Student: The target is the UPF0102 protein SAMN05421780_101711 from Bacteroidota, with this sequence: MNQRKELGQEGENMAARFLTDKGFEIVARNHREGRTEIDIIAQKEKLLVFVEVKARSSALHGYPEEAVSTAKAARIVAAAEQYISKTNWQGLIRFDIVSILVHKQQLQEILHLEDAFY

The starting design is a 65-residue minibinder: EPEPVLTIKEYYAIKKPINRFLTDFYRRARRSGDPELARLAAEAREEFRAIFAELLLYVPGGERR

How does it sit on the target?

Tutor: The structures and effects we discuss are computed from a structural model, so they are plausible but unmeasured. Along the binder's first helix, Ile8, Tyr12 and Lys15 meet the target's C-terminal loop, from Asp115 to Tyr118. Binder Arg20, Arg27 and Arg30 pair with target glutamates, while binder Tyr26 rests on target Leu111 and binder Arg31 hydrogen-bonds to target Tyr63. The second helix offers Arg49 to target Glu114. In the binder's tail, Arg64 hydrogen-bonds to the target backbone and Arg65 lies against target Tyr118.

Student: Would changing Arg27 to Phe hurt how this binder sticks to the target?

Tutor: Yes, it's predicted to hurt badly. The arginine forms salt bridges with target Glu65 and Glu109 and leans on target Tyr63. Phenylalanine instead settles against target Glu65, Glu66, Ala67, Ile97 and Leu113. The binder shifts, and its Tyr12 loses target Asp115. The new packing apparently cannot replace the charge pairing, and the starting design remains the incumbent, our best so far.

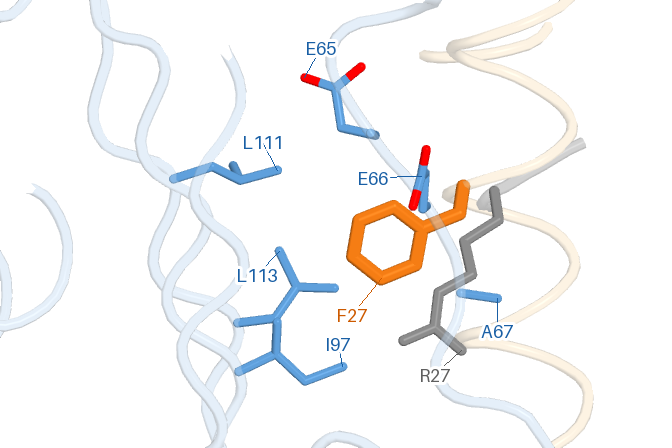
Arg27 to Phe, with the old side chain in gray, the new in orange, and target residues including Glu65, Ile97 and Leu113 in blue. These views use one predicted model apiece and draw its polar contacts as dashes; only those that persist from model to model count as bonds in the text.

Student: Where does the Tyr26 to Phe mutant stand relative to the incumbent?

Tutor: Far behind in predicted binding. The tyrosine rests on target Leu111, but the mutant cannot be placed on the target reliably. Only a hydroxyl is removed, and the leucine contact doesn't explain why that matters so much.

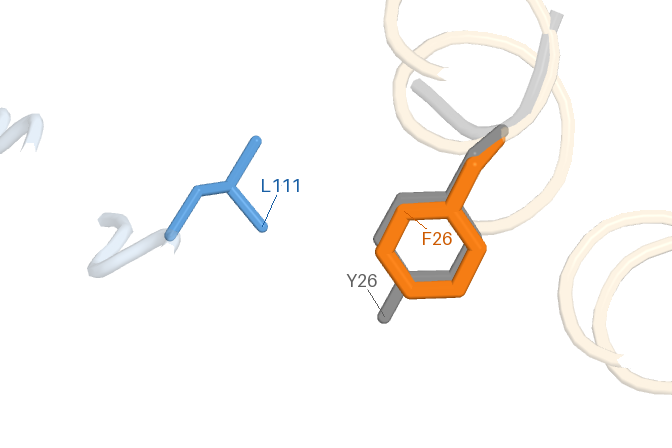
Tyr26 to Phe, overlaid on the incumbent's pose beside target Leu111.

Student: Is binding increased, decreased or unchanged by Arg27 to Ile?

Tutor: Sharply decreased, the model predicts, with no dependable binding arrangement. Isoleucine is short, branched and uncharged, so it presumably cannot span target Glu65 and Glu109 as arginine does.

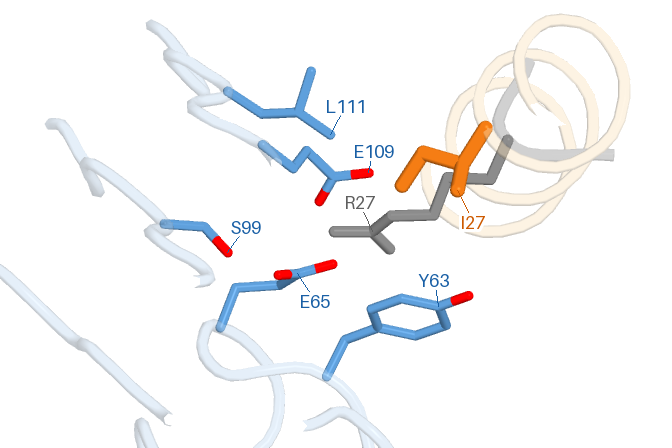
Arg27 to Ile, overlaid on the incumbent's pose near target Tyr63, Glu65 and Glu109.

Student: Good or bad for binding: Arg20 to Asp?

Tutor: Very bad, by prediction. The salt bridge to target Glu66 disappears, and the aspartate only grazes target Tyr118. The binder moves, bringing its Lys15 and Lys16 onto that tyrosine and pulling its Tyr12 off target Asp115. An acid facing a glutamate probably makes the original placement unfavorable.

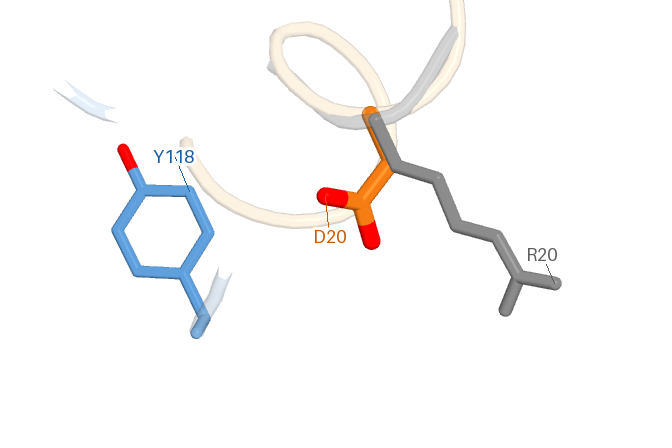
Arg20 to Asp, shown in the mutant's pose with target Tyr118.

Student: Would Tyr26 to Met weaken the binder's hold?

Tutor: Yes, it's expected to weaken it greatly. Methionine could in principle pack against target Leu111 as the tyrosine does, yet no convincing complex emerges. Together with the phenylalanine mutant, this suggests that hydrophobicity alone is insufficient here.

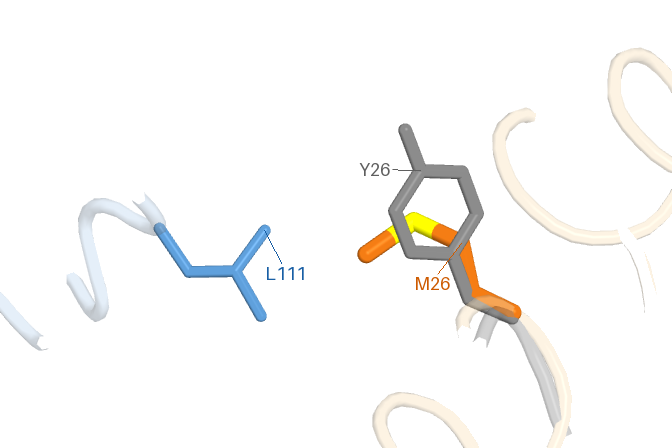
Tyr26 to Met, overlaid on the incumbent's pose beside target Leu111.

Student: How does Thr23 to Tyr compare with the incumbent?

Tutor: It's predicted to fall far behind. Threonine just brushes target Glu65, Leu111 and Leu113. Tyrosine presses against target Tyr63, Pro64 and Leu111 and hydrogen-bonds to target Glu109. However, binder Arg27, one helical turn away, loses its packing and its salt bridge to target Glu65. The large ring seems to gain contacts at the expense of a more valuable neighbor.

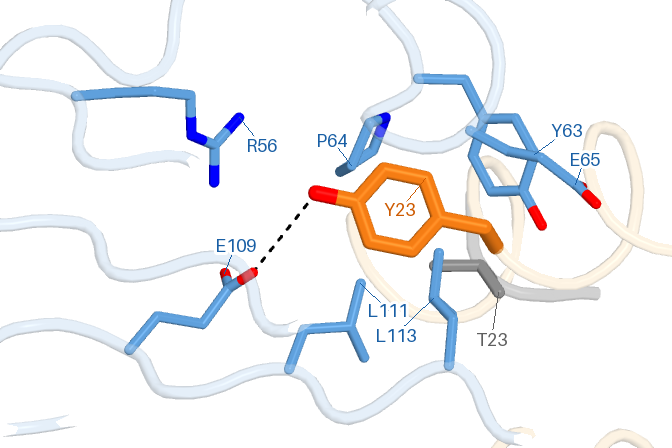
Thr23 to Tyr, among target residues including Tyr63, Pro64, Glu109 and Leu111.

Student: How would you classify the effect of Leu56 to Thr on binding?

Tutor: Decreased, in the model. This second-helix leucine lightly touches target Asp115, while threonine makes no lasting contact. So faint a contact explains little, though threonine's lower preference for helices might contribute.

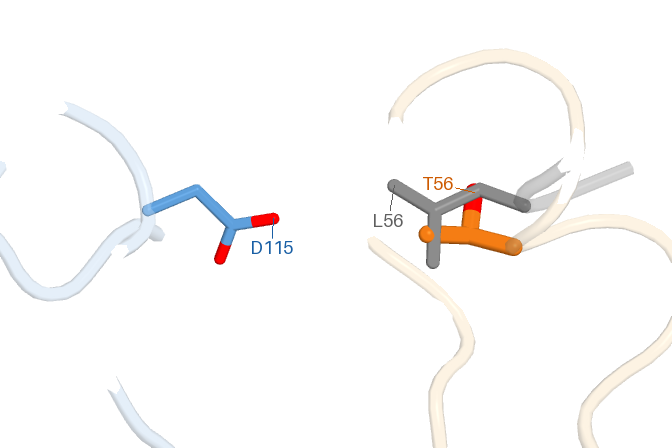
Leu56 to Thr, with target Asp115.

Student: Is Arg27 to Ala good or bad for binding?

Tutor: Bad, and the predicted loss is large. Alanine cannot pair with target Glu65 or Glu109, and the binder's placement becomes uncertain. Aromatic, branched and small replacements all do poorly, which points to a need for arginine's charge and reach.

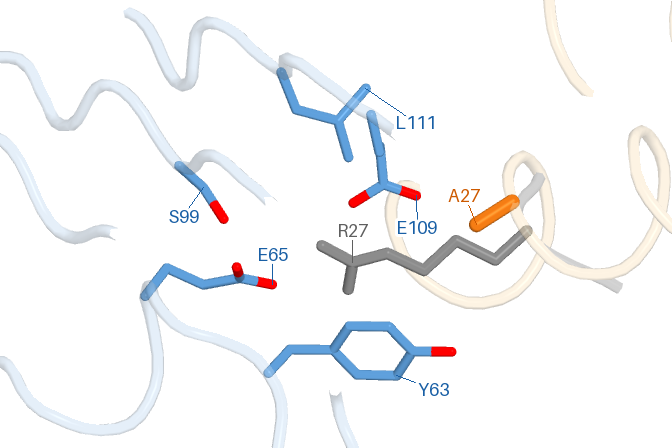
Arg27 to Ala, overlaid on the incumbent's pose near target Tyr63, Glu65 and Glu109.

Student: Would Arg31 to His hurt binding?

Tutor: No, the model predicts no real effect. Arginine's hydrogen bond to target Tyr63 goes, and histidine finds no regular partner. That bond appears dispensable, perhaps because water can satisfy the same groups. The incumbent stays.

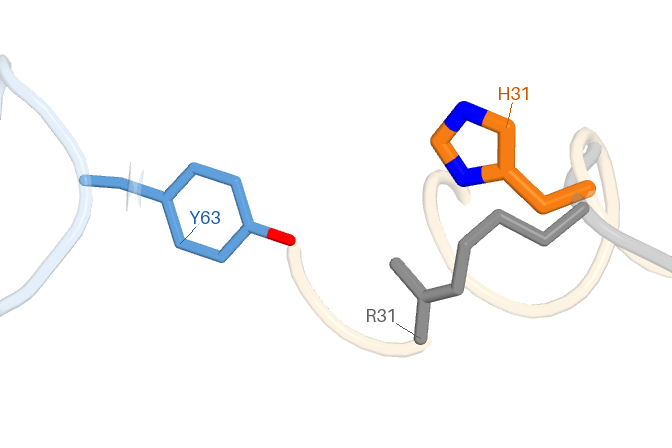
Arg31 to His, with target Tyr63.

Student: Where does Tyr12 to Gln stand against the incumbent?

Tutor: Far behind, as computed. Tyrosine hydrogen-bonds to target Asp115 and nestles against that residue and target Phe117 and Tyr118. With glutamine, the model finds no trustworthy fit. Glutamine can form hydrogen bonds, but it lacks the broad ring that probably suits this aromatic patch.

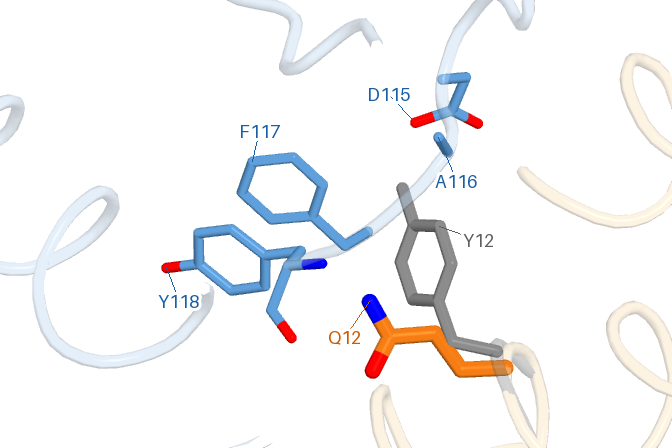
Tyr12 to Gln, overlaid on the incumbent's pose near target Asp115, Phe117 and Tyr118.

Student: Does Tyr11 to His increase binding, decrease it or leave it unchanged?

Tutor: It decreases predicted binding. Tyrosine only skims target Asp115, and histidine keeps no consistent contact. Yet the binder shifts, and its Lys15 and Arg64 lose hydrogen bonds to the backbone of target Asp115 and Gly91, respectively. This tyrosine may help position other residues.

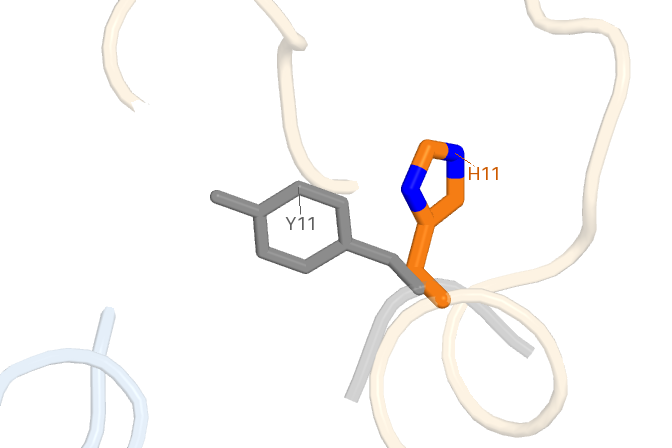
Tyr11 to His, with the old binder overlaid on the mutant's pose.

Student: Good or bad for binding: Arg65 to Met?

Tutor: Good, according to the prediction. Arginine lies against target Tyr118, and methionine keeps that contact while adding target Ile93. A flexible, nonpolar side chain plausibly suits these two better. Next door, binder Arg64 trades its hydrogen bonds to the backbone of target Trp89 and Gly91 for a salt bridge with target Glu81 and a hydrogen bond to target Tyr118. Binder Arg20 also gains packing against target Glu66. This mutant becomes the incumbent.

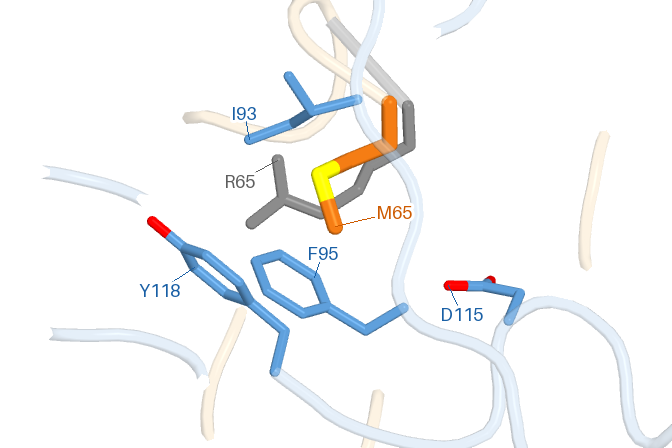
Arg65 to Met, with target Ile93, Phe95, Asp115 and Tyr118.

Student: With Met65 in place, would Ile51 to Ser hurt how the binder sticks?

Tutor: No, it's actually predicted to help. Neither residue makes sustained contact with the target. Elsewhere, binder Arg20 loses its added packing, and binder Glu46 comes close to the like-charged target Glu114, so the contacts don't explain the gain. The new incumbent carries both Ser51 and Met65.

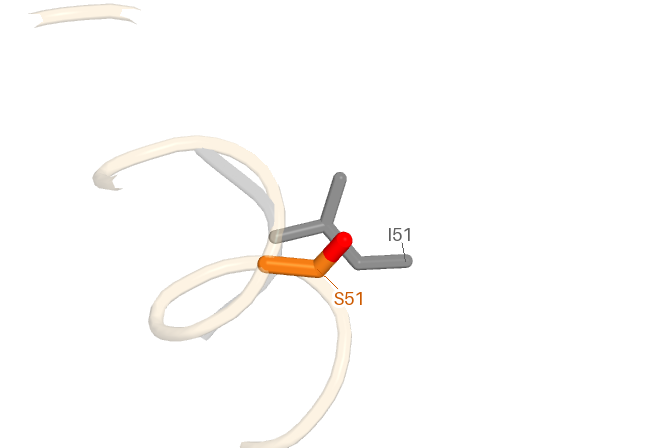
Ile51 to Ser on the binder, with no target residue close enough to draw.

Student: Where does Arg49 to Phe stand relative to that incumbent?

Tutor: A long way behind in modelled binding. Arginine lies along target Glu114 and forms a salt bridge with it, whereas phenylalanine hardly reaches it. The binder shifts, and its Arg64 loses its links to target Glu81 and Ile93. The charge pair may help keep the whole binder aligned.

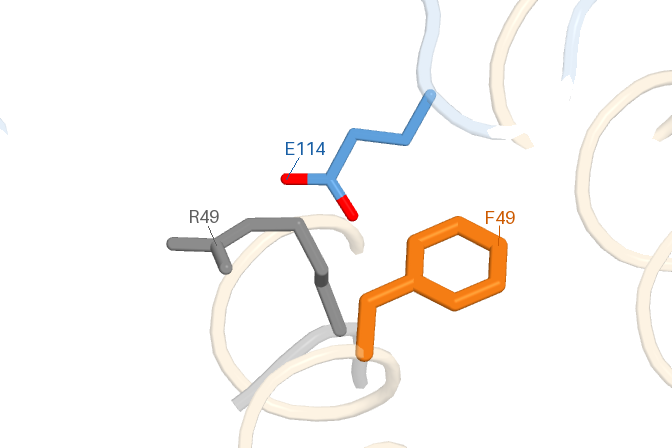
Arg49 to Phe, shown in the mutant's pose with target Glu114.

Student: Is binding increased, decreased or unchanged with Arg45 to His?

Tutor: Greatly decreased, by prediction. Arginine has only glancing contact with target Leu111, His112 and Leu113. Histidine sits against target Asp115, with the binder in a different pose altogether. The light original contacts don't account for this, though arginine's charge might suit the acidic surface nearby.

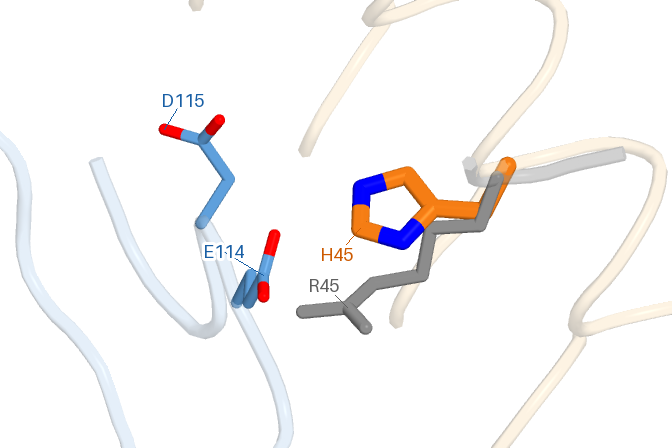
Arg45 to His, shown in the mutant's pose with target Glu114 and Asp115.

Student: Is Arg64 to Leu good or bad for binding?

Tutor: It's expected to be very bad. The main-chain hydrogen bond to target Ile93 survives, but leucine cannot form the salt bridge to target Glu81 or the side-chain hydrogen bond to target Tyr118. Binder Arg20 also loses its salt bridge to target Glu66. The backbone link alone seems insufficient.

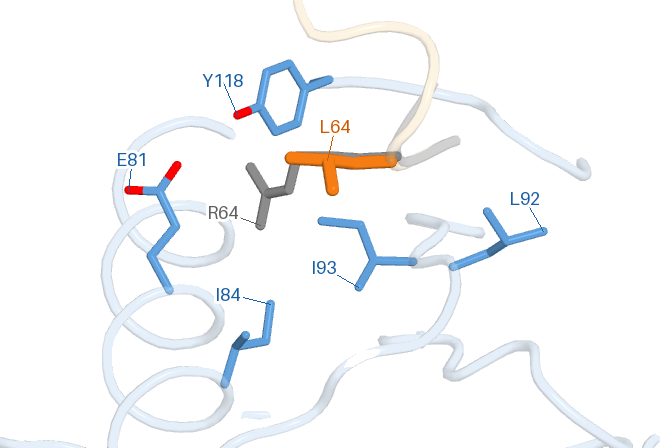
Arg64 to Leu, among target residues including Glu81, Ile93 and Tyr118.

Student: Which design comes out best overall?

Tutor: The one with two substitutions, Arg65 to Met and Ile51 to Ser. It is predicted to bind far better than the start, and its interface is modelled with confidence. Its sequence is: EPEPVLTIKEYYAIKKPINRFLTDFYRRARRSGDPELARLAAEAREEFRASFAELLLYVPGGERM

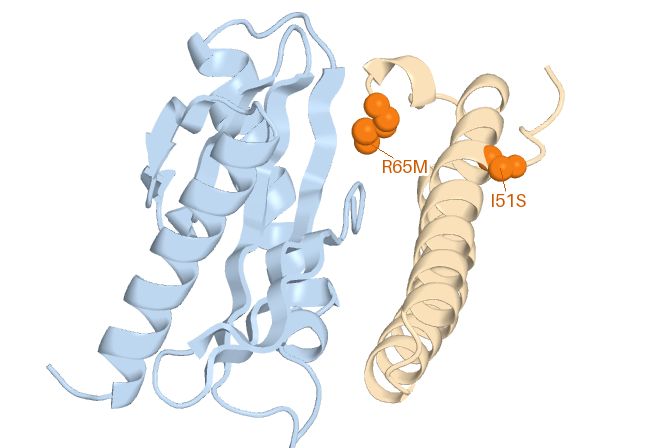
The final complex, with the target in pale blue, the binder in pale orange, and binder Ser51 and Met65 as orange spheres.

Student: What does this target want from a binder?

Tutor: The predictions favor long, positive side chains facing its acids: binder Arg20 at target Glu66, binder Arg27 at target Glu65 and Glu109, binder Arg49 at target Glu114, and binder Arg64 at target Glu81. They also favor Tyr12 against the target's C-terminal loop, Tyr26 against target Leu111, and nonpolar Met65 against target Ile93 and Tyr118. On the binder, position 31 tolerates histidine, and serine is preferred to isoleucine at 51 for unclear reasons.

They argue against removing or reversing those paired charges, replacing either tyrosine, or crowding binder Arg27 with a large ring at position 23. They also favor keeping binder Tyr11, Arg45 and Leu56, since a residue with little direct contact can still be costly to change.